# Editing a nanobody against a Rhodoferax STAS-like protein

Target, a STAS-like domain-containing protein from unclassified Rhodoferax: MTTQIALHQYAIGRMLCMRCSAVPIRKTIELAFENEREVIVNFTGVEVTQSFVDELLGALILRDGPEIMQRLILKGCSEQTRGIVKFVAADRAEQFLLATH

Starting nanobody: QVQLQESGGGLVQAGGSLRLSCAASGTTVSDYDMGWYRQAPGKQREWVAGIYDNGNTGYADFVKGRFTISRDNAKNTVFLQMNSLKPEDTAVYYCNRQTLLRNYPGGPWGKGTQVTVSS

Predicted complex (target, then binder):
């Protein structure tokens, strides 16, 4: 059984743009990881910002390393969302690797 | 439990073609980004091609339009059509669920399928 987090359930007006909105979702992901190898994050029906994605996913990458992306299955990403996620993930992965040399 | 079984490799002369298959169980390939990877002896595993959950595809520069990734959702199978094969394409080919960080593909890996291209 794989936990799926549907982001549209957290949105107001189809936007998730603030870091404070990402924090409880990230904590749900972290809790699910205690019992499951993978978590599905479903972006269908929402628009996201770089700040939101950074708090949601960037913080996990910076803390646990880029391999955590293997446990995050991202569904329903628009091309804009894929670009934001790629940028944030690559940036935080580089920071993680530099810090751990 | 997710299992991915690669097949379709073999020995082929340069300029030839092969079609690799990746049959999945315990997952639905259309729900995920899927990718093909390869590893030659003594080298790091490298990304070859990907197909997104929305059906869009991407390719590594070194394939130069010679390879095509596709999927058949009814068969729960991902394919890699390889044309105009070169000796430097010799490697074990793997499929896996793909992340947006190409250097950090999913895991665990299967056995893969050997492709050997003779000159």
């Amino acid at each position: 059984m794989t936990t799926q987090i549907a982001l549209h359930q957290y949105a107001i007006g189809r936007m998730l743009c603030m870091r404070c909105s990402a924090v409880p979702i990230r904590k749900t992901i972290e809790l699910a990881f205690e019992n499951e190898r993978e978590v599905i994050v479903n972006f269908t029906g929402v628009e996201v910002t770089q700040s939101f994605v950074d708090e949601l996913l960037g913080a996990l990458i910076l803390r646990d390393g880029p391999e955590i992306m293997q446990r995050l299955i991202l569904k329903g990403c628009s091309e804009q969302t894929r670009g934001i996620v790629k940028f944030v993930a690559a940036d935080r992965a580089e920071q993680f690797l530099l810090a751990t040399h | 439990q997710v299992q991915l079984q690669e097949s379709g490799g073999g020995l082929v002369q340069a300029g030839g073609s092969l079609r690799l298959s990746c049959a999945a169980s315990g997952t639905t390939v259309s729900d995920y980004d899927m990718g093909w990877y390869r590893q030659a002896p003594g080298k790091q595993r490298e990304w070859v091609a990907g197909i997104y959950d929305n059906g869009n595809t991407g390719y590594a520069d070194f394939v130069k339009g010679r390879f095509t990734i596709s999927r058949d959702n009814a068969k729960n199978t991902v394919f890699l059509q390889m044309n105009s094969l070169k000796p430097e394409d010799t490697a074990v080919y793997y499929c896996n669920r793909q992340t947006l960080l190409r250097n950090y593909p999913g895991g665990p890996w299967g056995k893969g399928t050997q492709v050997t291209v003779s000159s």

The starting binder lay across the target's helices around M69 and R82 and the strand around I73. CDR3 covered a largely nonpolar patch, while binder D33, D53 and R97 formed salt bridges. Numbering is sequential along each chain, not by an antibody scheme. All structures and binding effects here were computed, not measured.

## G58K

Binder G58, in CDR2, had no stable contact. With lysine engineered in, the target was predicted to find the binder a tighter partner. K58 only grazed target E79, so the benefit may have come from loose charge attraction. This became the working design.

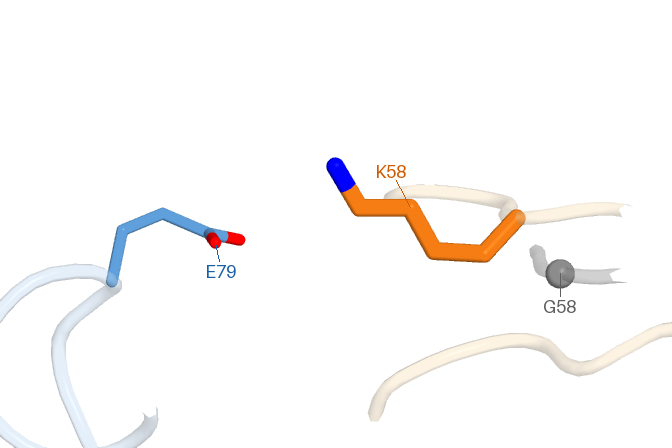
G58K beside target E79, with the old side chain gray, the new one orange and target residues blue. In every panel, a dashed line is a polar contact in that particular model; the description keeps to bonds found in a majority of the models.

## T99S+L101F

In CDR3, T99 rested on target M69, and L101 on P66, M69, A89 and A90. The pair produced tighter predicted binding and was kept. The pose shifted: F101 lay against target M69, L74, V85 and A89, while S99 made only glancing contacts. The larger ring plausibly filled the nonpolar patch better, though the edits were not separated.

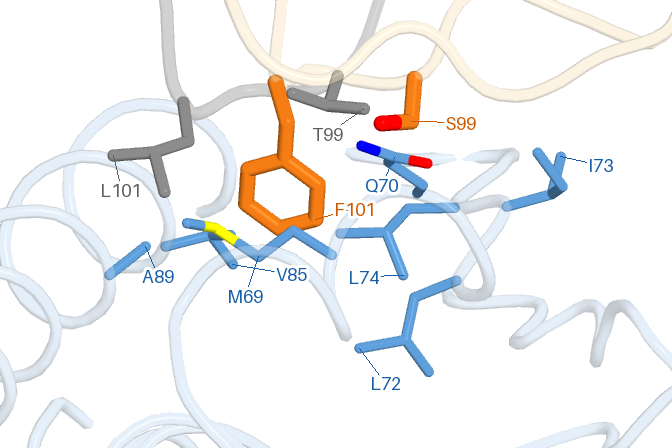
T99S+L101F with target M69, L74, V85 and A89.

## Y52D+S99T

CDR2's Y52 leaned on target R82, and S99 brushed target M69 and L72 to L74. With both edits in place, modelled binding was far weaker than for the working design. D52 still met R82 but brought negative charge near target E79, a likely penalty. T99 touched target Q70, and F101 lost target L74.

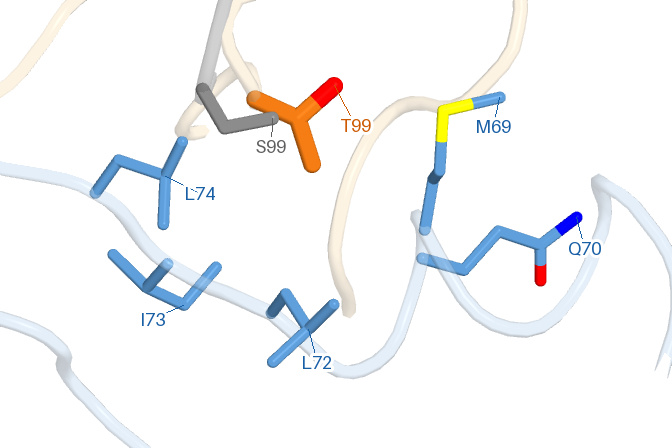
S99T with target M69, Q70 and L72 to L74.

## Y52A+Y104E

Y52 lay on target R82, and CDR3's Y104 covered target P66, E67, M69 and Q70. With these edits applied, predicted binding was greatly reduced. No reliable pose emerged. Losing both rings probably cost packing, and target E67 may have repelled the glutamate.

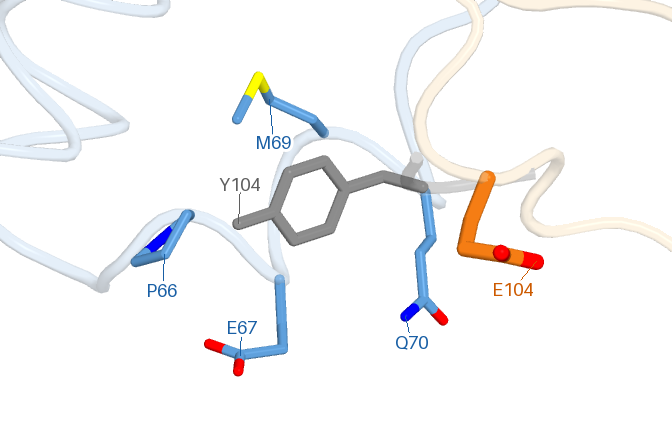
Y104E overlaid on the earlier pose, with target P66, E67, M69 and Q70.

## Y104S+G106E

This mutant changed the same Y104 along with G106, which skimmed target E38 and Q70. The target was predicted to find it a much looser partner. S104 held no lasting contact, E106 only grazed Q70, and binder L100 lost target V85. Lost packing or an acid placed near E38 could have been responsible.

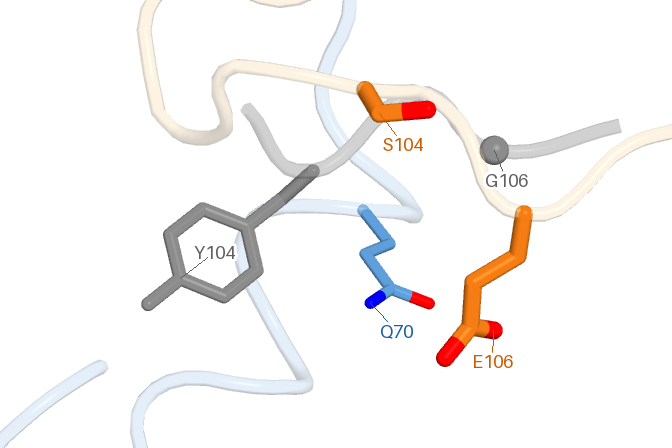
Y104S+G106E with target Q70.

## R102K+Y104L

CDR3's R102 sat near the like-charged target K86, and Y104 still spanned target P66 to Q70. The edits produced weaker computed binding. K102 made no persistent contact, L104 kept only Q70, and F101 left target L74. Thinner packing in this pose may explain the decline.

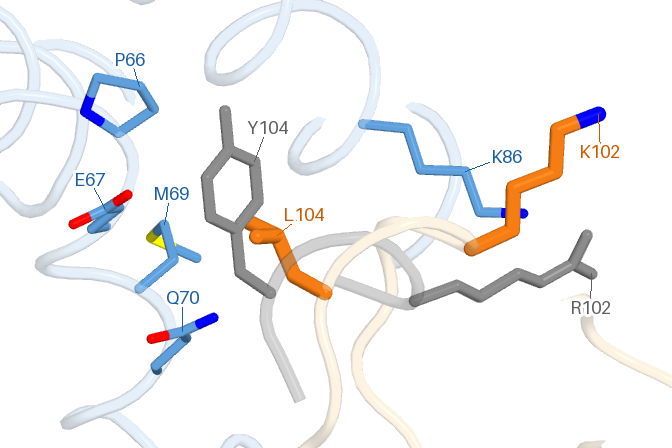
R102K+Y104L with target P66, E67, M69, Q70 and K86.

## D53K+G107K

CDR2's D53 formed a salt bridge with target R82 and a hydrogen bond to the target's G76 backbone. G107, in CDR3, lightly touched target R37 and E38. With both lysines in place, predicted binding was far weaker, and the pose was uncertain. Reversing the charge facing R82 was the likelier cause, although K107 may have contributed.

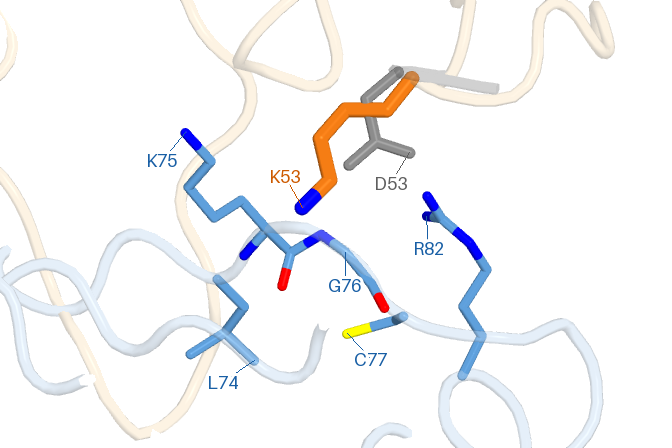
D53K overlaid on the earlier pose, with target G76 and R82.

## V29I+L100V+G106L

CDR1's V29 had no stable contact, L100 pressed on target L74, R82 and V85, and G106 skimmed target E38 and Q70. With all three applied, modelled binding was enhanced, and this became the working design.

In a shifted pose, V100 met target M69, L74 and V85, L106 covered target Q70 and I73, and I29 stayed clear. Binder Y32 gained a hydrogen bond to target E38. Leucine offered packing surface that glycine lacked, a plausible benefit, but no edit was isolated.

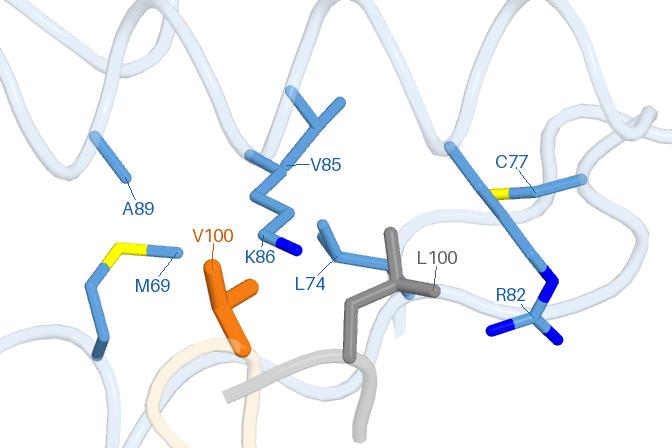
L100V with target M69, L74, R82 and V85.

## Y52V+V100A

Y52 rested on target R82, and V100 on target M69, L74 and V85. The target was expected to find this mutant a far looser partner. It had no dependable pose, perhaps because two neighboring parts of the interface lost bulk together.

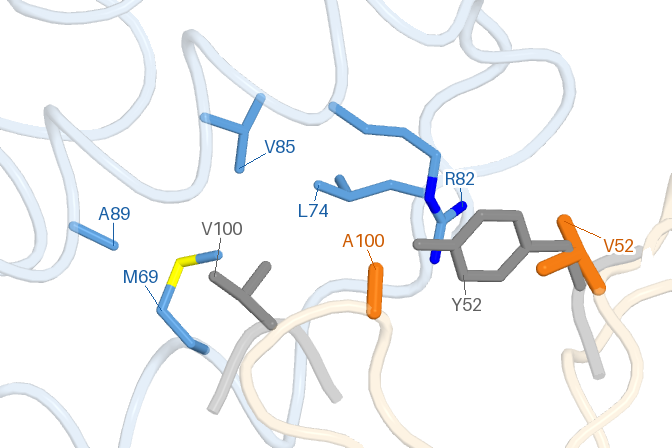
Y52V+V100A with target M69, L74, R82 and V85.

## F101G

F101 sat against target P66, M69 and A89. Glycine produced weaker predicted binding. G101 only brushed target K86, and binder V100 and L106 lost target M69 and I73 respectively. This single edit suggested that the ring both supplied hydrophobic contact and helped seat the loop.

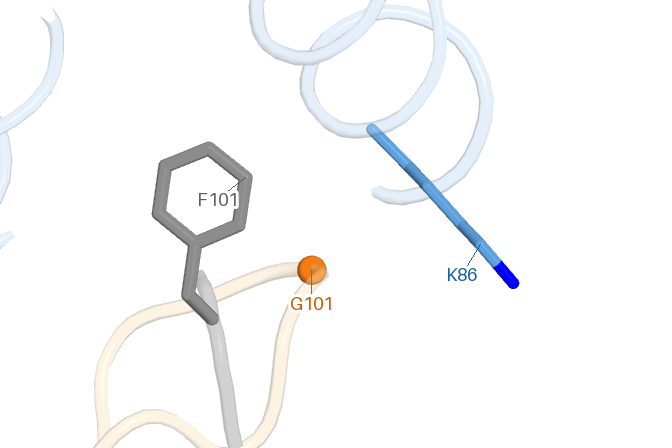
F101G with target K86.

## G107D

G107 had no regular target contact in this pose. With aspartate in place, computed binding was about the same, and the edit was not kept. D107 also stayed clear, which probably explains the tolerance. Elsewhere, V100 moved onto target R82, F101 reached target L57, and K58 paired with target E79, while other packing was lost.

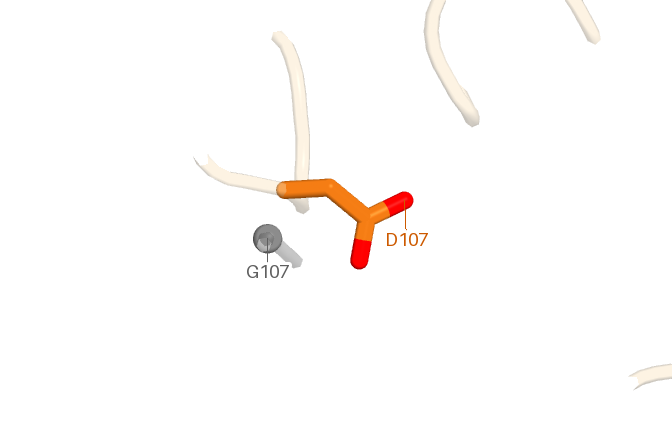
G107D, with no target residue close enough to be drawn.

## D31S+R97N+Y104F

CDR1's D31 touched target I40 and formed a salt bridge with target K75. CDR3's R97 paired with target E38, and Y104 now only grazed target Q70. With these edits applied, predicted binding fell sharply, and no trustworthy pose remained. Removing both salt bridges seemed more consequential than losing the tyrosine hydroxyl.

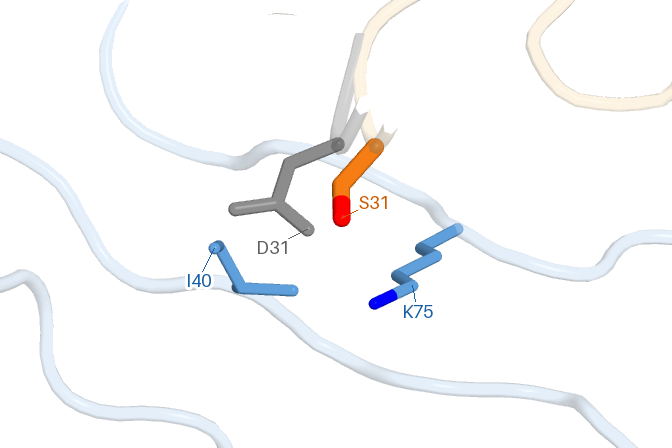
D31S overlaid on the earlier pose, with target I40 and K75.

## Y52I+V100G

Y52 again lay on target R82, and V100 on target M69, L74 and V85. The target was predicted to find this a much looser partner, with no well-defined pose. Isoleucine lacks a flat face to lay against arginine, and glycine leaves nothing to fill the nonpolar patch. Either could have mattered.

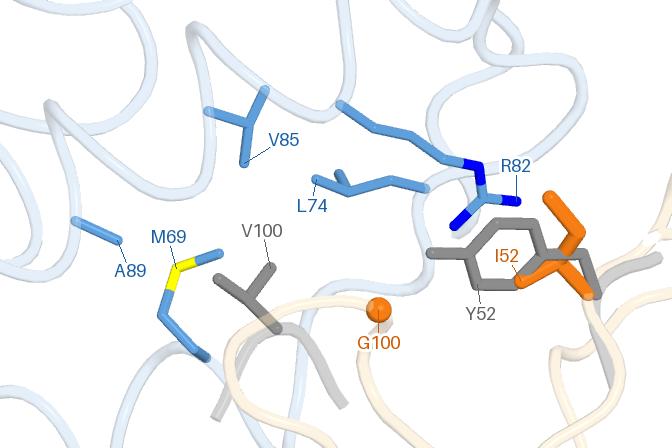
Y52I+V100G overlaid on the earlier pose, with target M69, L74, R82 and V85.

## Y32K+Y52S+F101V

CDR1's Y32 hydrogen-bonded to target E38 and touched target I73. Y52 met target R82, and F101 met target P66, M69 and A89. The edits produced far weaker modelled binding and no credible pose. Each CDR lost an aromatic contact, so the damage could not be assigned to one.

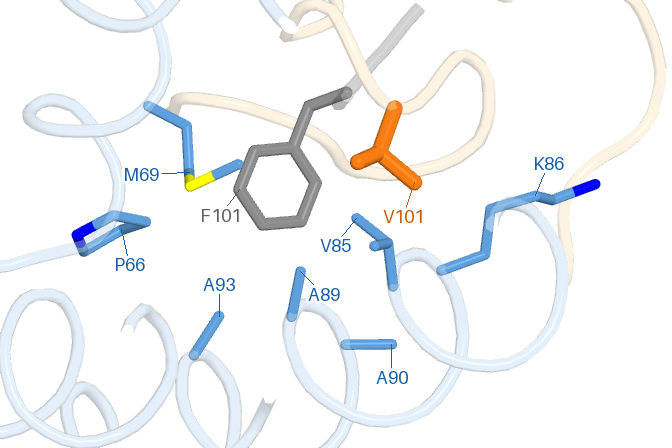
F101V with target P66, M69 and A89.

## S99Y

S99 made only slight contact with target M69. With tyrosine in place, predicted binding was far weaker than for the working design. Y99 settled against target M69 and L74, but V100 and F101 both lost M69, and F101 moved from target P66 toward V85 and K86. The bulky ring apparently displaced its neighbors.

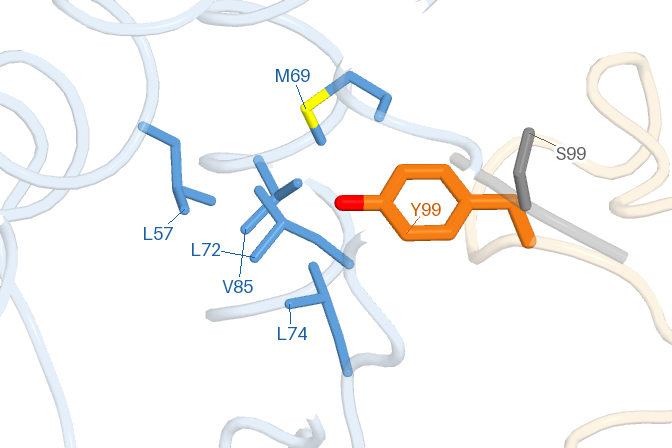
S99Y with target L57, M69, L72, L74 and V85.

## Q98E+Y104T

CDR3's Q98 had no stable contact, and Y104 grazed target Q70. With both applied, predicted binding was greatly enhanced, and the edits were kept. E98 stayed clear of the target, and T104 still only grazed Q70. V100 gained target R82 and a backbone hydrogen bond to target K86, while F101 traded target P66 for L57.

The contacts did not readily explain the gain, since G107D had caused similar repacking without benefit. An indirect effect on loop shape was possible.

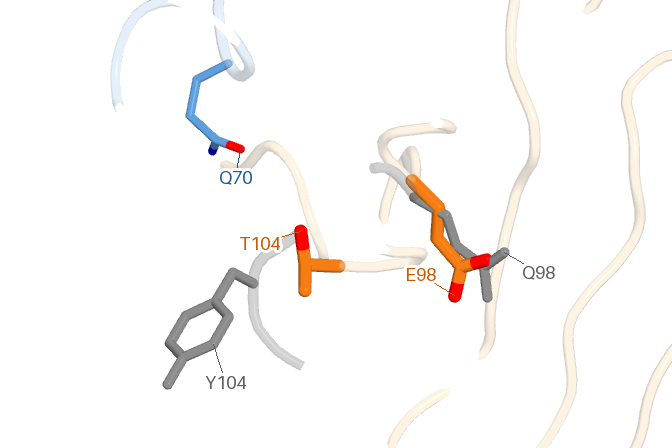
Q98E+Y104T with target Q70.

## The resulting design

The best design overall carried V29I+G58K+Q98E+T99S+L100V+L101F+Y104T+G106L. It had a confidently modelled interface and far stronger predicted binding than the start.

Final sequence: QVQLQESGGGLVQAGGSLRLSCAASGTTISDYDMGWYRQAPGKQREWVAGIYDNGNTKYADFVKGRFTISRDNAKNTVFLQMNSLKPEDTAVYYCNRESVFRNTPLGPWGKGTQVTVSS

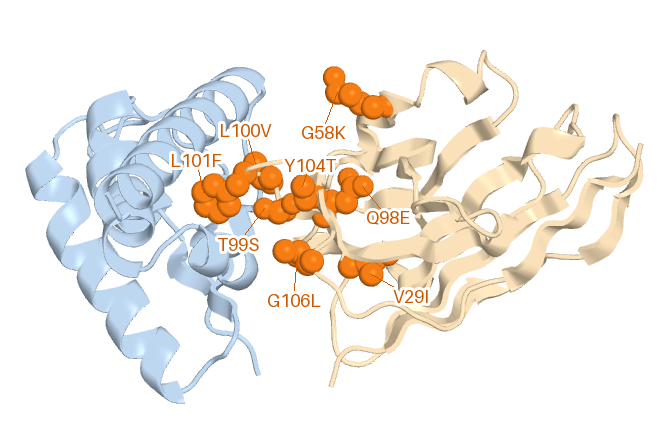
The final complex, with the target pale blue, the binder pale orange and side chains changed from the start as orange spheres.

## What this target wants

The predictions favored a large hydrophobic side chain at binder 101, where phenylalanine finally contacted target L57, I61, M69, L72, L74, V85 and A89. Beside it, they favored a medium nonpolar residue at 100 and a small one at 99. Leucine at 106 suited target Q70.

Around that core, they favored keeping binder D33 and D53 against target R82, D31 against target K75, and R97 and Y32 against target E38. Lysine at 58, near target E79, helped on its own. Binder Y52 also looked worth keeping: every mutant replacing it fared far worse, though each carried other edits.

The predictions argued against bulk at 99, stripping side chains from 100 or 101, positive charge facing target R82, and an acid at 52. Position 104 depended on context. Tyrosine packed broadly in an earlier pose but was dispensable once it had little contact, so recheck the pose before editing there.